# Designing a minibinder for a GntR-type helix-turn-helix protein

The target is an HTH gntR-type domain-containing protein from Actinomycetes, possibly just one domain of it.

Target sequence: MEWDPLRSRWEQVHEVITARIRAGTYPPGQRIPSLLDIQAEFGIANVTARKVLVKLREDGLVVSPPGMGTFVVRELPPETD

Starting minibinder, 78 residues: SELTQGEKDEFEEILDAANQTFQRTGELDPSQVKALEKFVDYFADMSEEEFAKALELTEEDGRILYRIFREAYRRLKQ

Backbone model:
Amino acid sequence: MEWDPLRSRWEQVHEVITARIRAGTYPPGQRIPSLLDIQAEFGIANVTARKVLVKLREDGLVVSPPGMGTFVVRELPPETD
Amino acid sequence: SELTQGEKDEFEEILDAANQTFQRTGELDPSQVKALEKFVDYFADMSEEEFAKALELTEEDGRILYRIFREAYRRLKQ
Repeated sequence: MEWDPLRSRWEQVHEVITARIRAGTYPPGQRIPSLLDIQAEFGIANVTARKVLVKLREDGLVVSPPGMGTFVVRELPPETD
Repeated sequence: SELTQGEKDEFEEILDAANQTFQRTGELDPSQVKALEKFVDYFADMSEEEFAKALELTEEDGRILYRIFREAYRRLKQ
């Protein structure tokens, strides 16, 4: 992935994963790639990948039941950006 | 005086790597500490809360990485 140096890396990864969720690459109810998978795919630090997951949860796009992984919500919220 | 976003990303990546080494071994890697040297003055006077905000960290990650940063800073200034 080619980075835009004017934006945080976590924001750019968040944008990519949001687009995948909205496009149905990760359908409602399905598990998204793990923290380690995100790190490996994008070549980012652990803490950077954690910011992505936090933002996805704040956006209402995913839920992370303890010990179960992170899953796309059943009904996606409207795009607000 | 002010870091670019790319420099903040670089600092965070090195600091997280230092934290991962510390969690694995119980020690900070001197070469990772040395690599932080060019960034530390920017963060030196920040509180834990200011540090976390500057790097957009959760409260928990801010607490963990601030402790690693303070120890690295102490070693660089000894």

The site on the target has two parts. One runs from Pro5 to Glu11, passing from a loop into a helix that carries Arg9. The other runs from Gly43 to Val54, where a helix presents hydrophobic Val47 near Thr48 and positively charged Arg50 and Lys51. The binder meets them with helix 1, the end of helix 3, the following loop and helix 4.

Every structure here, and every gain, loss or tie, is estimated by computation rather than measured. Each mutant is made from the incumbent, the best design so far, and compared with it.

## E10D

Q: Glu10, in binder helix 1, has no lasting contact with the target. What does shortening it to aspartate do?

A: The swap is expected to help, and the mutant becomes the incumbent. Asp10 forms a salt bridge with target Arg9, as does its binder neighbour Asp9. The shorter side chain probably holds its charge in a better place to meet the arginine.

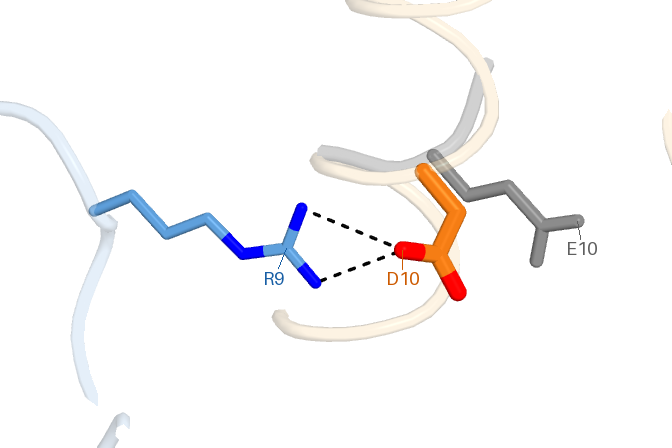
E10D beside target Arg9, with the old side chain in gray, the new one in orange and the target in blue. In every panel, a dashed line is a polar contact in that particular model; a bond that most other predictions lack is treated as absent in the text.

## E12Q

Q: Glu12, in binder helix 1, rests against target Val47, hydrogen-bonds to Thr48 and forms a salt bridge with Lys51. How does glutamine fare there?

A: It is expected to hurt badly, so Glu12 stays. No reliable binding pose emerges. Glutamine keeps the shape but drops the charge, which suggests that the pairing with Lys51 matters.

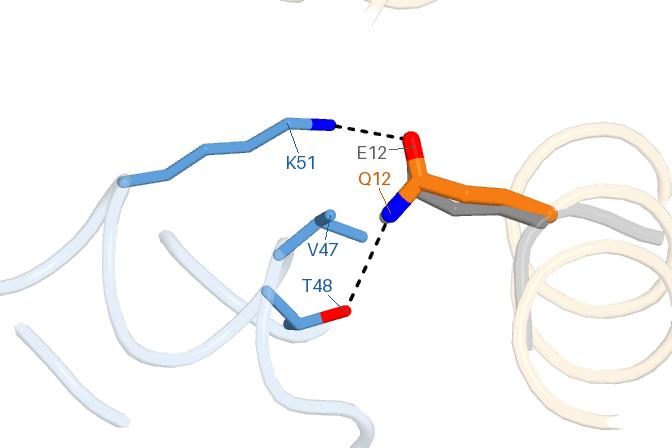
E12Q with target Val47, Thr48 and Lys51.

## L57S

Q: Leu57, in the binder loop, only grazes target Val47 and Lys51. What happens with a small, polar serine?

A: Little change is expected, and the incumbent stands. Ser57 just brushes Lys51. Elsewhere, binder Asp9 loses its salt bridge to Arg9, Glu12 its hydrogen bond to Thr48, and Asp16 its packing against Ala45. Apparently neither these contacts nor the leucine contributes much.

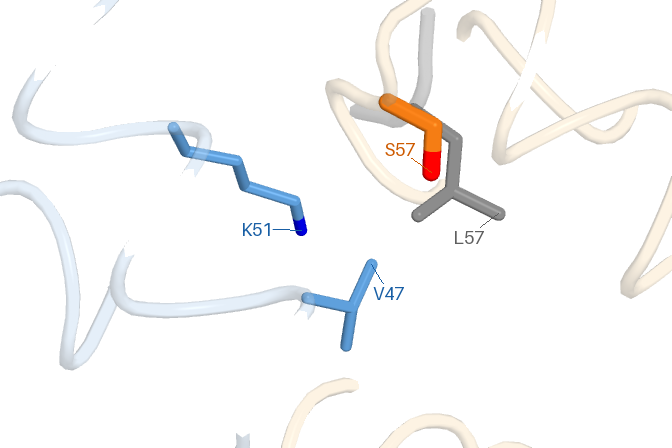
L57S with target Val47 and Lys51.

## E12S

Q: What if serine replaces binder Glu12, the partner of target Val47, Thr48 and Lys51?

A: This swap is expected to hurt greatly and is dropped. Ser12 hardly reaches Val47 or Lys51. Binder Glu13 picks up a hydrogen bond to Thr48, while Asp16 loses its bond to the target's Asn46 backbone. Serine seems to lack both the reach and the charge for this position.

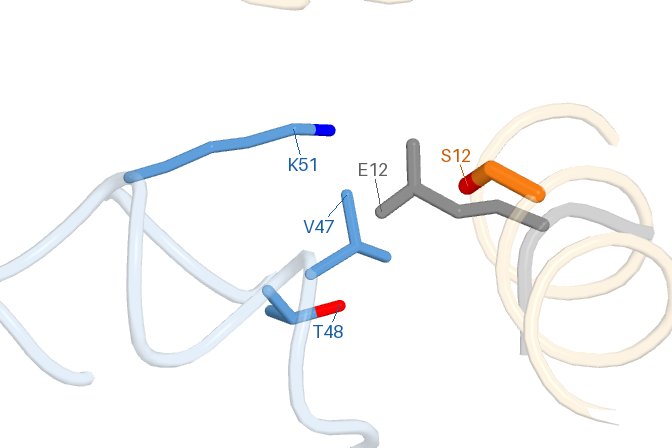
E12S with target Val47, Thr48 and Lys51.

## Q20H/D61Y

Q: Gln20, in binder helix 1, skims target Asn46. Asp61, in helix 4, lies against target Val47 and forms a salt bridge with Arg50. How do histidine at 20 and tyrosine at 61 compare?

A: Together they are expected to hurt severely, and neither is kept. His20 makes no stable contact, and Tyr61 keeps Val47 but gives up the salt bridge. The contacts lost elsewhere with L57S vanish here too. Since those losses were tolerated before, the missing Arg50 pairing is a likelier cause, though neither swap is tested alone.

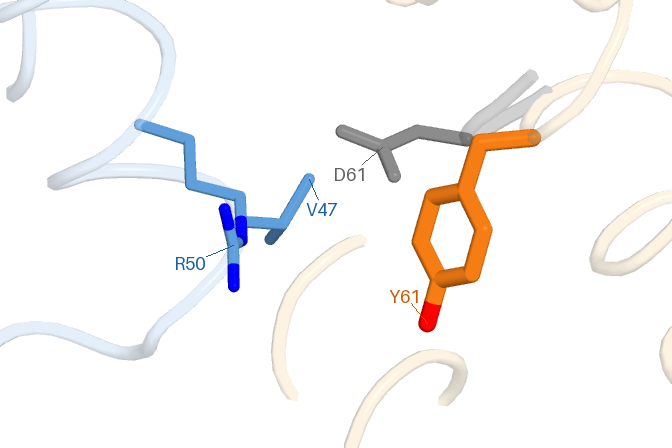
D61Y with target Val47 and Arg50.

## L65D

Q: Leu65, in binder helix 4, sits against target Val47. What does aspartate do in its place?

A: Aspartate is expected to hurt a great deal, leaving the incumbent in place. The mutant cannot be placed on the target with confidence. Plausibly, it loses hydrophobic packing and pays to strip water from a charge beside the valine.

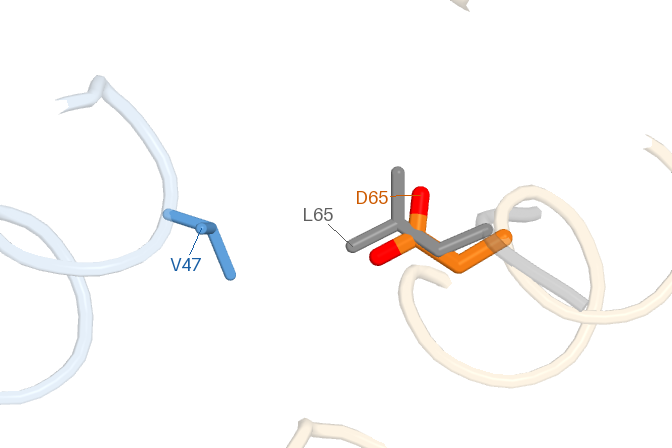
L65D with target Val47.

## L57F

Q: Binder Leu57 makes only glancing contact with target Val47 and Lys51. What about phenylalanine at this loop position?

A: Phenylalanine is expected to help, and it joins E10D in the incumbent. Phe57 packs against both residues, although binder Gln5 and Glu56 lose their hydrogen bonds to target Ser8. The ring likely fills space that neither leucine nor serine reaches, which would explain why those two perform alike.

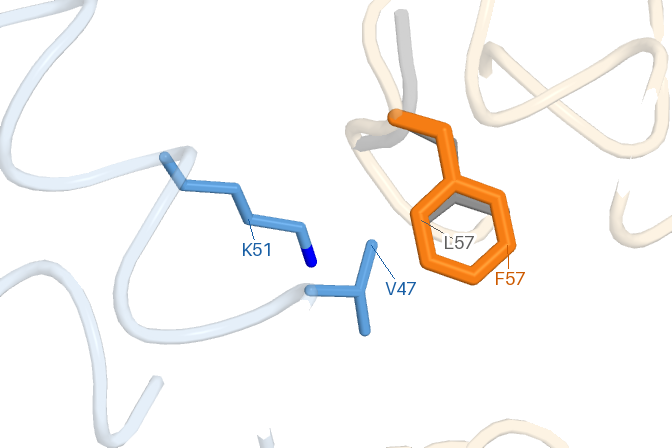
L57F with target Val47 and Lys51.

## E13P

Q: Glu13, in binder helix 1, forms a salt bridge with target Arg9. What follows from a swap to proline?

A: It is expected to hurt sharply and is not kept. Pro13 loses the salt bridge and only brushes target Ala45. Proline also lacks the backbone hydrogen that a helix uses for bonding, so it may distort a stretch rich in interface residues.

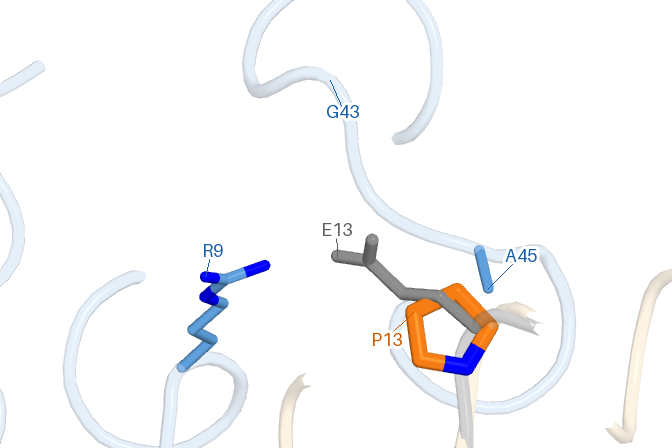
E13P with target Arg9, Gly43 and Ala45.

## G6A/L65Y

Q: Gly6, in binder helix 1, grazes target Pro5, while Leu65 in helix 4 leans on Val47. What comes of alanine at 6 and tyrosine at 65?

A: The pair is expected to help, and both enter the incumbent. Ala6 still only grazes Pro5. Tyr65 keeps the Val47 packing and adds a hydrogen bond to target Arg50. A ring tipped with a hydroxyl plausibly suits a hydrophobic patch with a polar edge, but alanine may also steady the helix, so the credit cannot be divided.

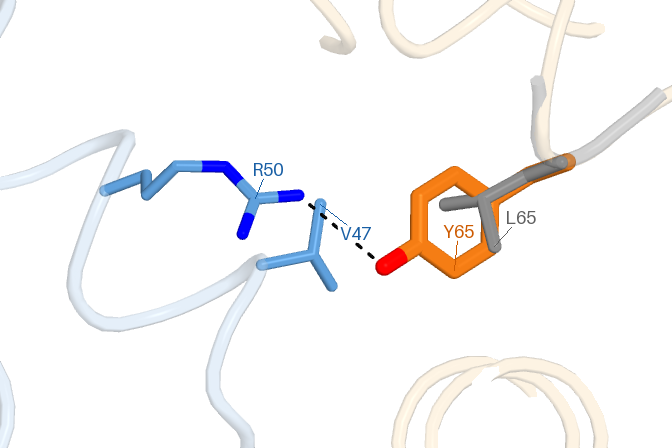
L65Y with target Val47 and Arg50.

## D9Y

Q: Asp9, in binder helix 1, lies against target Arg9, pairs with its charge and hydrogen-bonds to its backbone. How does tyrosine do here?

A: The swap is expected to hurt heavily, so Asp9 remains. Tyr9 packs against target Arg9 and Thr48 and bonds to the Ala45 backbone. However, the aspartate's polar contacts are gone, binder Asp10 loses its salt bridge, and Gln5 no longer rests on target Ser8. New packing seems a poor trade for a compact acid fitted to Arg9.

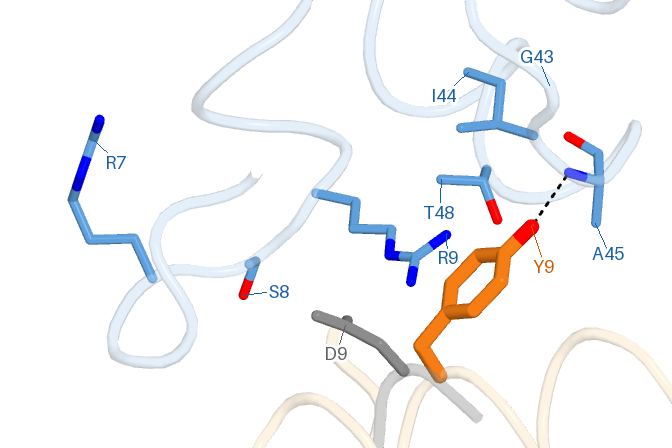
D9Y among target residues including Ser8, Arg9, Ala45 and Thr48.

## E13S/Q23L

Q: In binder helix 1, Glu13 pairs with target Arg9, and Gln23 has no regular target partner. What if they become serine and leucine?

A: The mutant is expected to neither help nor hurt, and the incumbent holds. Ser13 lightly touches target Arg9 and Ala45, while Leu23 stays off the interface. Unless the swaps offset each other, this salt bridge is dispensable, which points to backbone disruption as the trouble with proline.

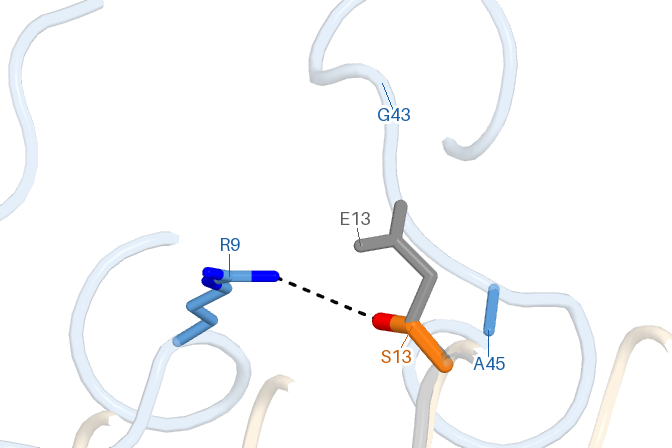
E13S with target Arg9, Gly43 and Ala45.

## I64N

Q: Ile64, in binder helix 4, makes no persistent target contact. What is the effect of asparagine?

A: Essentially none is expected, and the swap is left behind. Asn64 finds no partner either, so this position probably matters little to the interface despite being next to binder Tyr65.

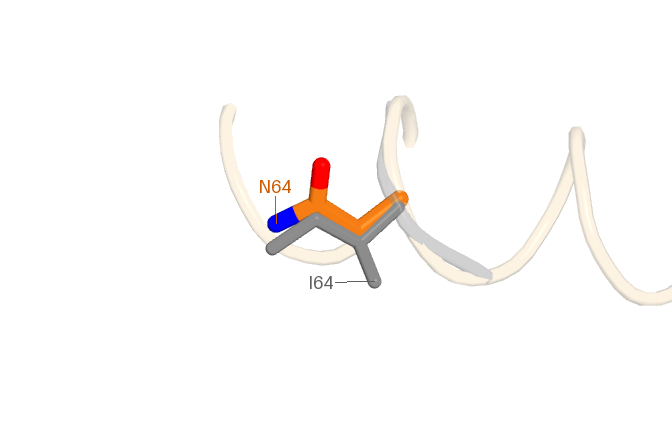
I64N, with no target residue near enough to draw.

## E12Q/L55Q

Q: Binder Glu12 engages target Val47, Thr48 and Lys51, and Leu55 in helix 3 hydrogen-bonds to Lys51 through its backbone. What happens when both become glutamine?

A: The combination is expected to hurt badly and is discarded. Gln55 preserves the backbone bond, but Gln12 manages only a hydrogen bond to Lys51, and binder Tyr65 loses its bond to Arg50. E12Q was very costly alone, so the lost charge could account for this result.

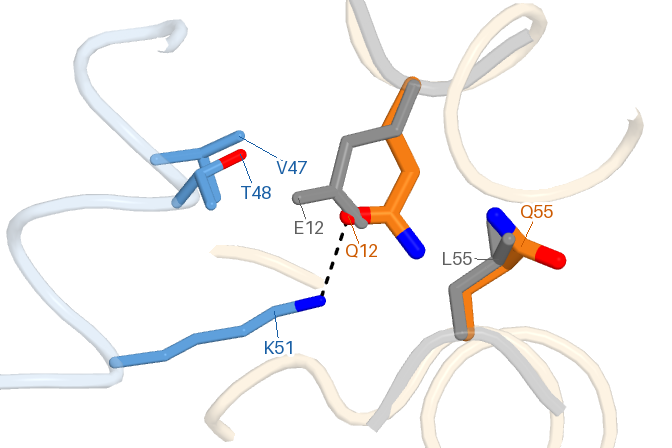
E12Q/L55Q with target Val47, Thr48 and Lys51.

## F57L/Y65F

Q: Binder Phe57 covers target Val47 and Lys51, while Tyr65 contacts Val47 and hydrogen-bonds to Arg50. How do leucine at 57 and phenylalanine at 65 fare?

A: They are expected to hurt, so Phe57 and Tyr65 stay. Leu57 makes only light contact, and Phe65 keeps Val47 but has no hydroxyl for Arg50. Binder Glu12 also loses its bond to Thr48, and Asp61 its packing on Val47. Undoing L57F may be explanation enough, leaving the hydroxyl's value uncertain.

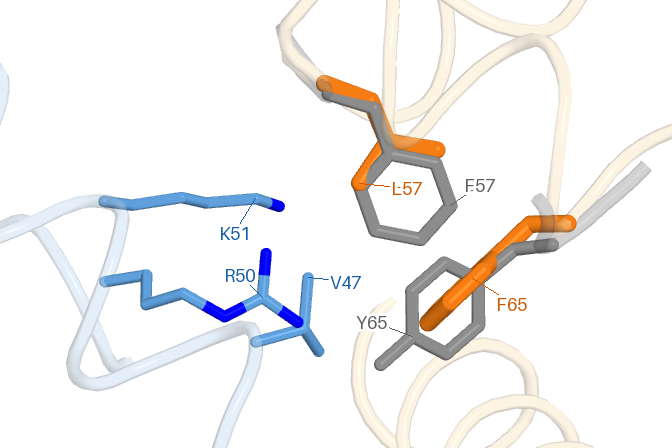
F57L/Y65F with target Val47, Arg50 and Lys51.

## E12H/Y65W

Q: Binder Glu12 meets target Val47, Thr48 and Lys51, and Tyr65 meets Val47 and Arg50. What do histidine at 12 and tryptophan at 65 bring?

A: These swaps are expected to hurt greatly, and the incumbent is unchanged. The modelled pose is too uncertain to read contacts from. Losing Glu12 is the likely cause, given the earlier mutants, so little can be concluded about tryptophan.

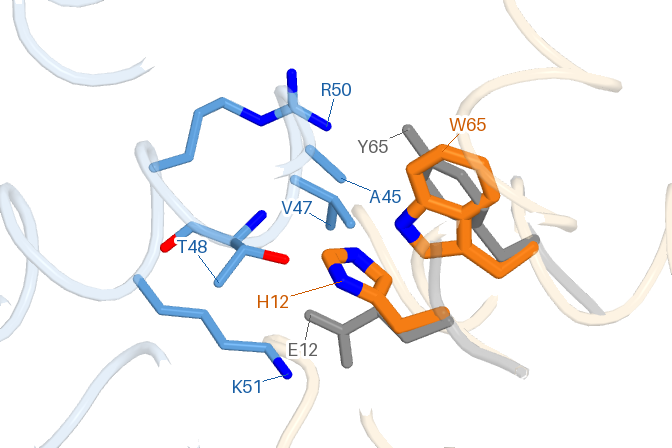
E12H/Y65W laid onto the incumbent's pose, with target Ala45, Val47, Thr48, Arg50 and Lys51.

## R67A

Q: Arg67, in binder helix 4, has no settled contact with the target. What does trimming it to alanine do?

A: The expected effect is neutral, and Arg67 is retained. Ala67 also makes no lasting contact, suggesting that this side chain lies outside the working interface.

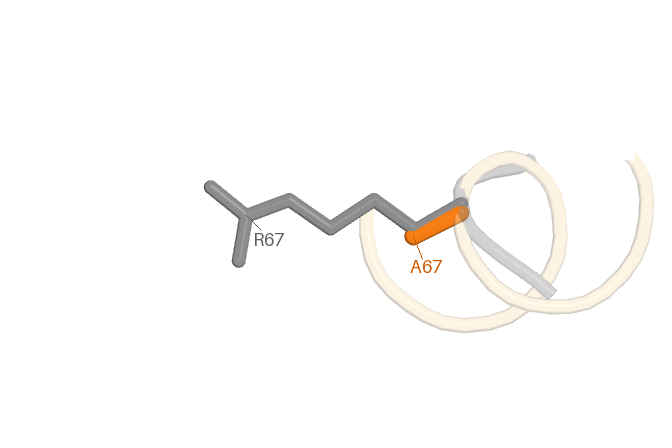
R67A, with no target residue close enough to show.

## E12N

Q: Binder Glu12 reaches target Val47, Thr48 and Lys51. How does asparagine compare?

A: Asparagine is expected to hurt severely, and Glu12 stays. No trustworthy pose is found. Like glutamine and serine, it has no negative charge to offer Lys51, which is probably their shared weakness.

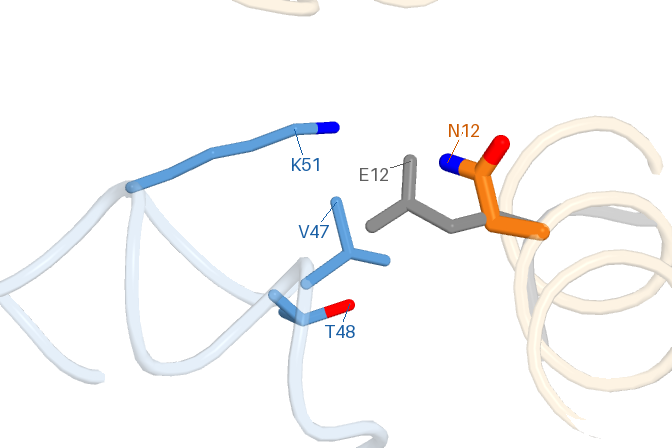
E12N with target Val47, Thr48 and Lys51.

## The final design: G6A/E10D/L57F/L65Y

The best design overall is: SELTQAEKDDFEEILDAANQTFQRTGELDPSQVKALEKFVDYFADMSEEEFAKALEFTEEDGRIYYRIFREAYRRLKQ

Together, its swaps are expected to help greatly relative to the start, and its interface is predicted with confidence.

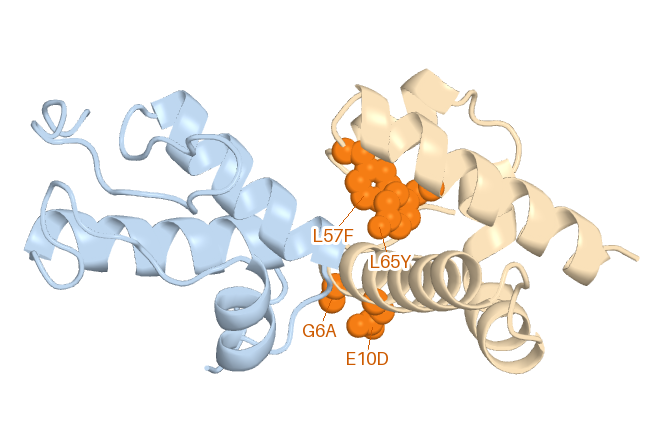
The final complex, with the target in pale blue, the binder in pale orange and the G6A/E10D/L57F/L65Y side chains as orange spheres.

## What this target wants

The predictions favor acidic binder residues facing the target's positive charges. Glu12, opposite Lys51, is the clearest case: every mutant replacing it fares far worse, though aspartate is untested. Asp9 and Asp10 suit target Arg9, and Asp61 appears to suit Arg50, on the evidence of a paired swap.

Around target Val47, they favor hydrophobic cover from binder Phe57 and probably Tyr65, which also reaches Arg50 but whose gain comes only alongside Ala6. The remaining contacts include binder Gln5 on target Leu6 to Ser8, Asp16 on Ala45 to Val47, and Glu56 on Trp10, none of them tested directly. Binder positions 64 and 67 tolerate the swaps tried, as do 13 and 23 when changed together to serine and leucine.

The predictions argue against removing the acid at binder position 12, putting a bulky neutral ring at 9 or probably 61, placing aspartate at 65 beside the target's valine, and interrupting helix 1 with proline.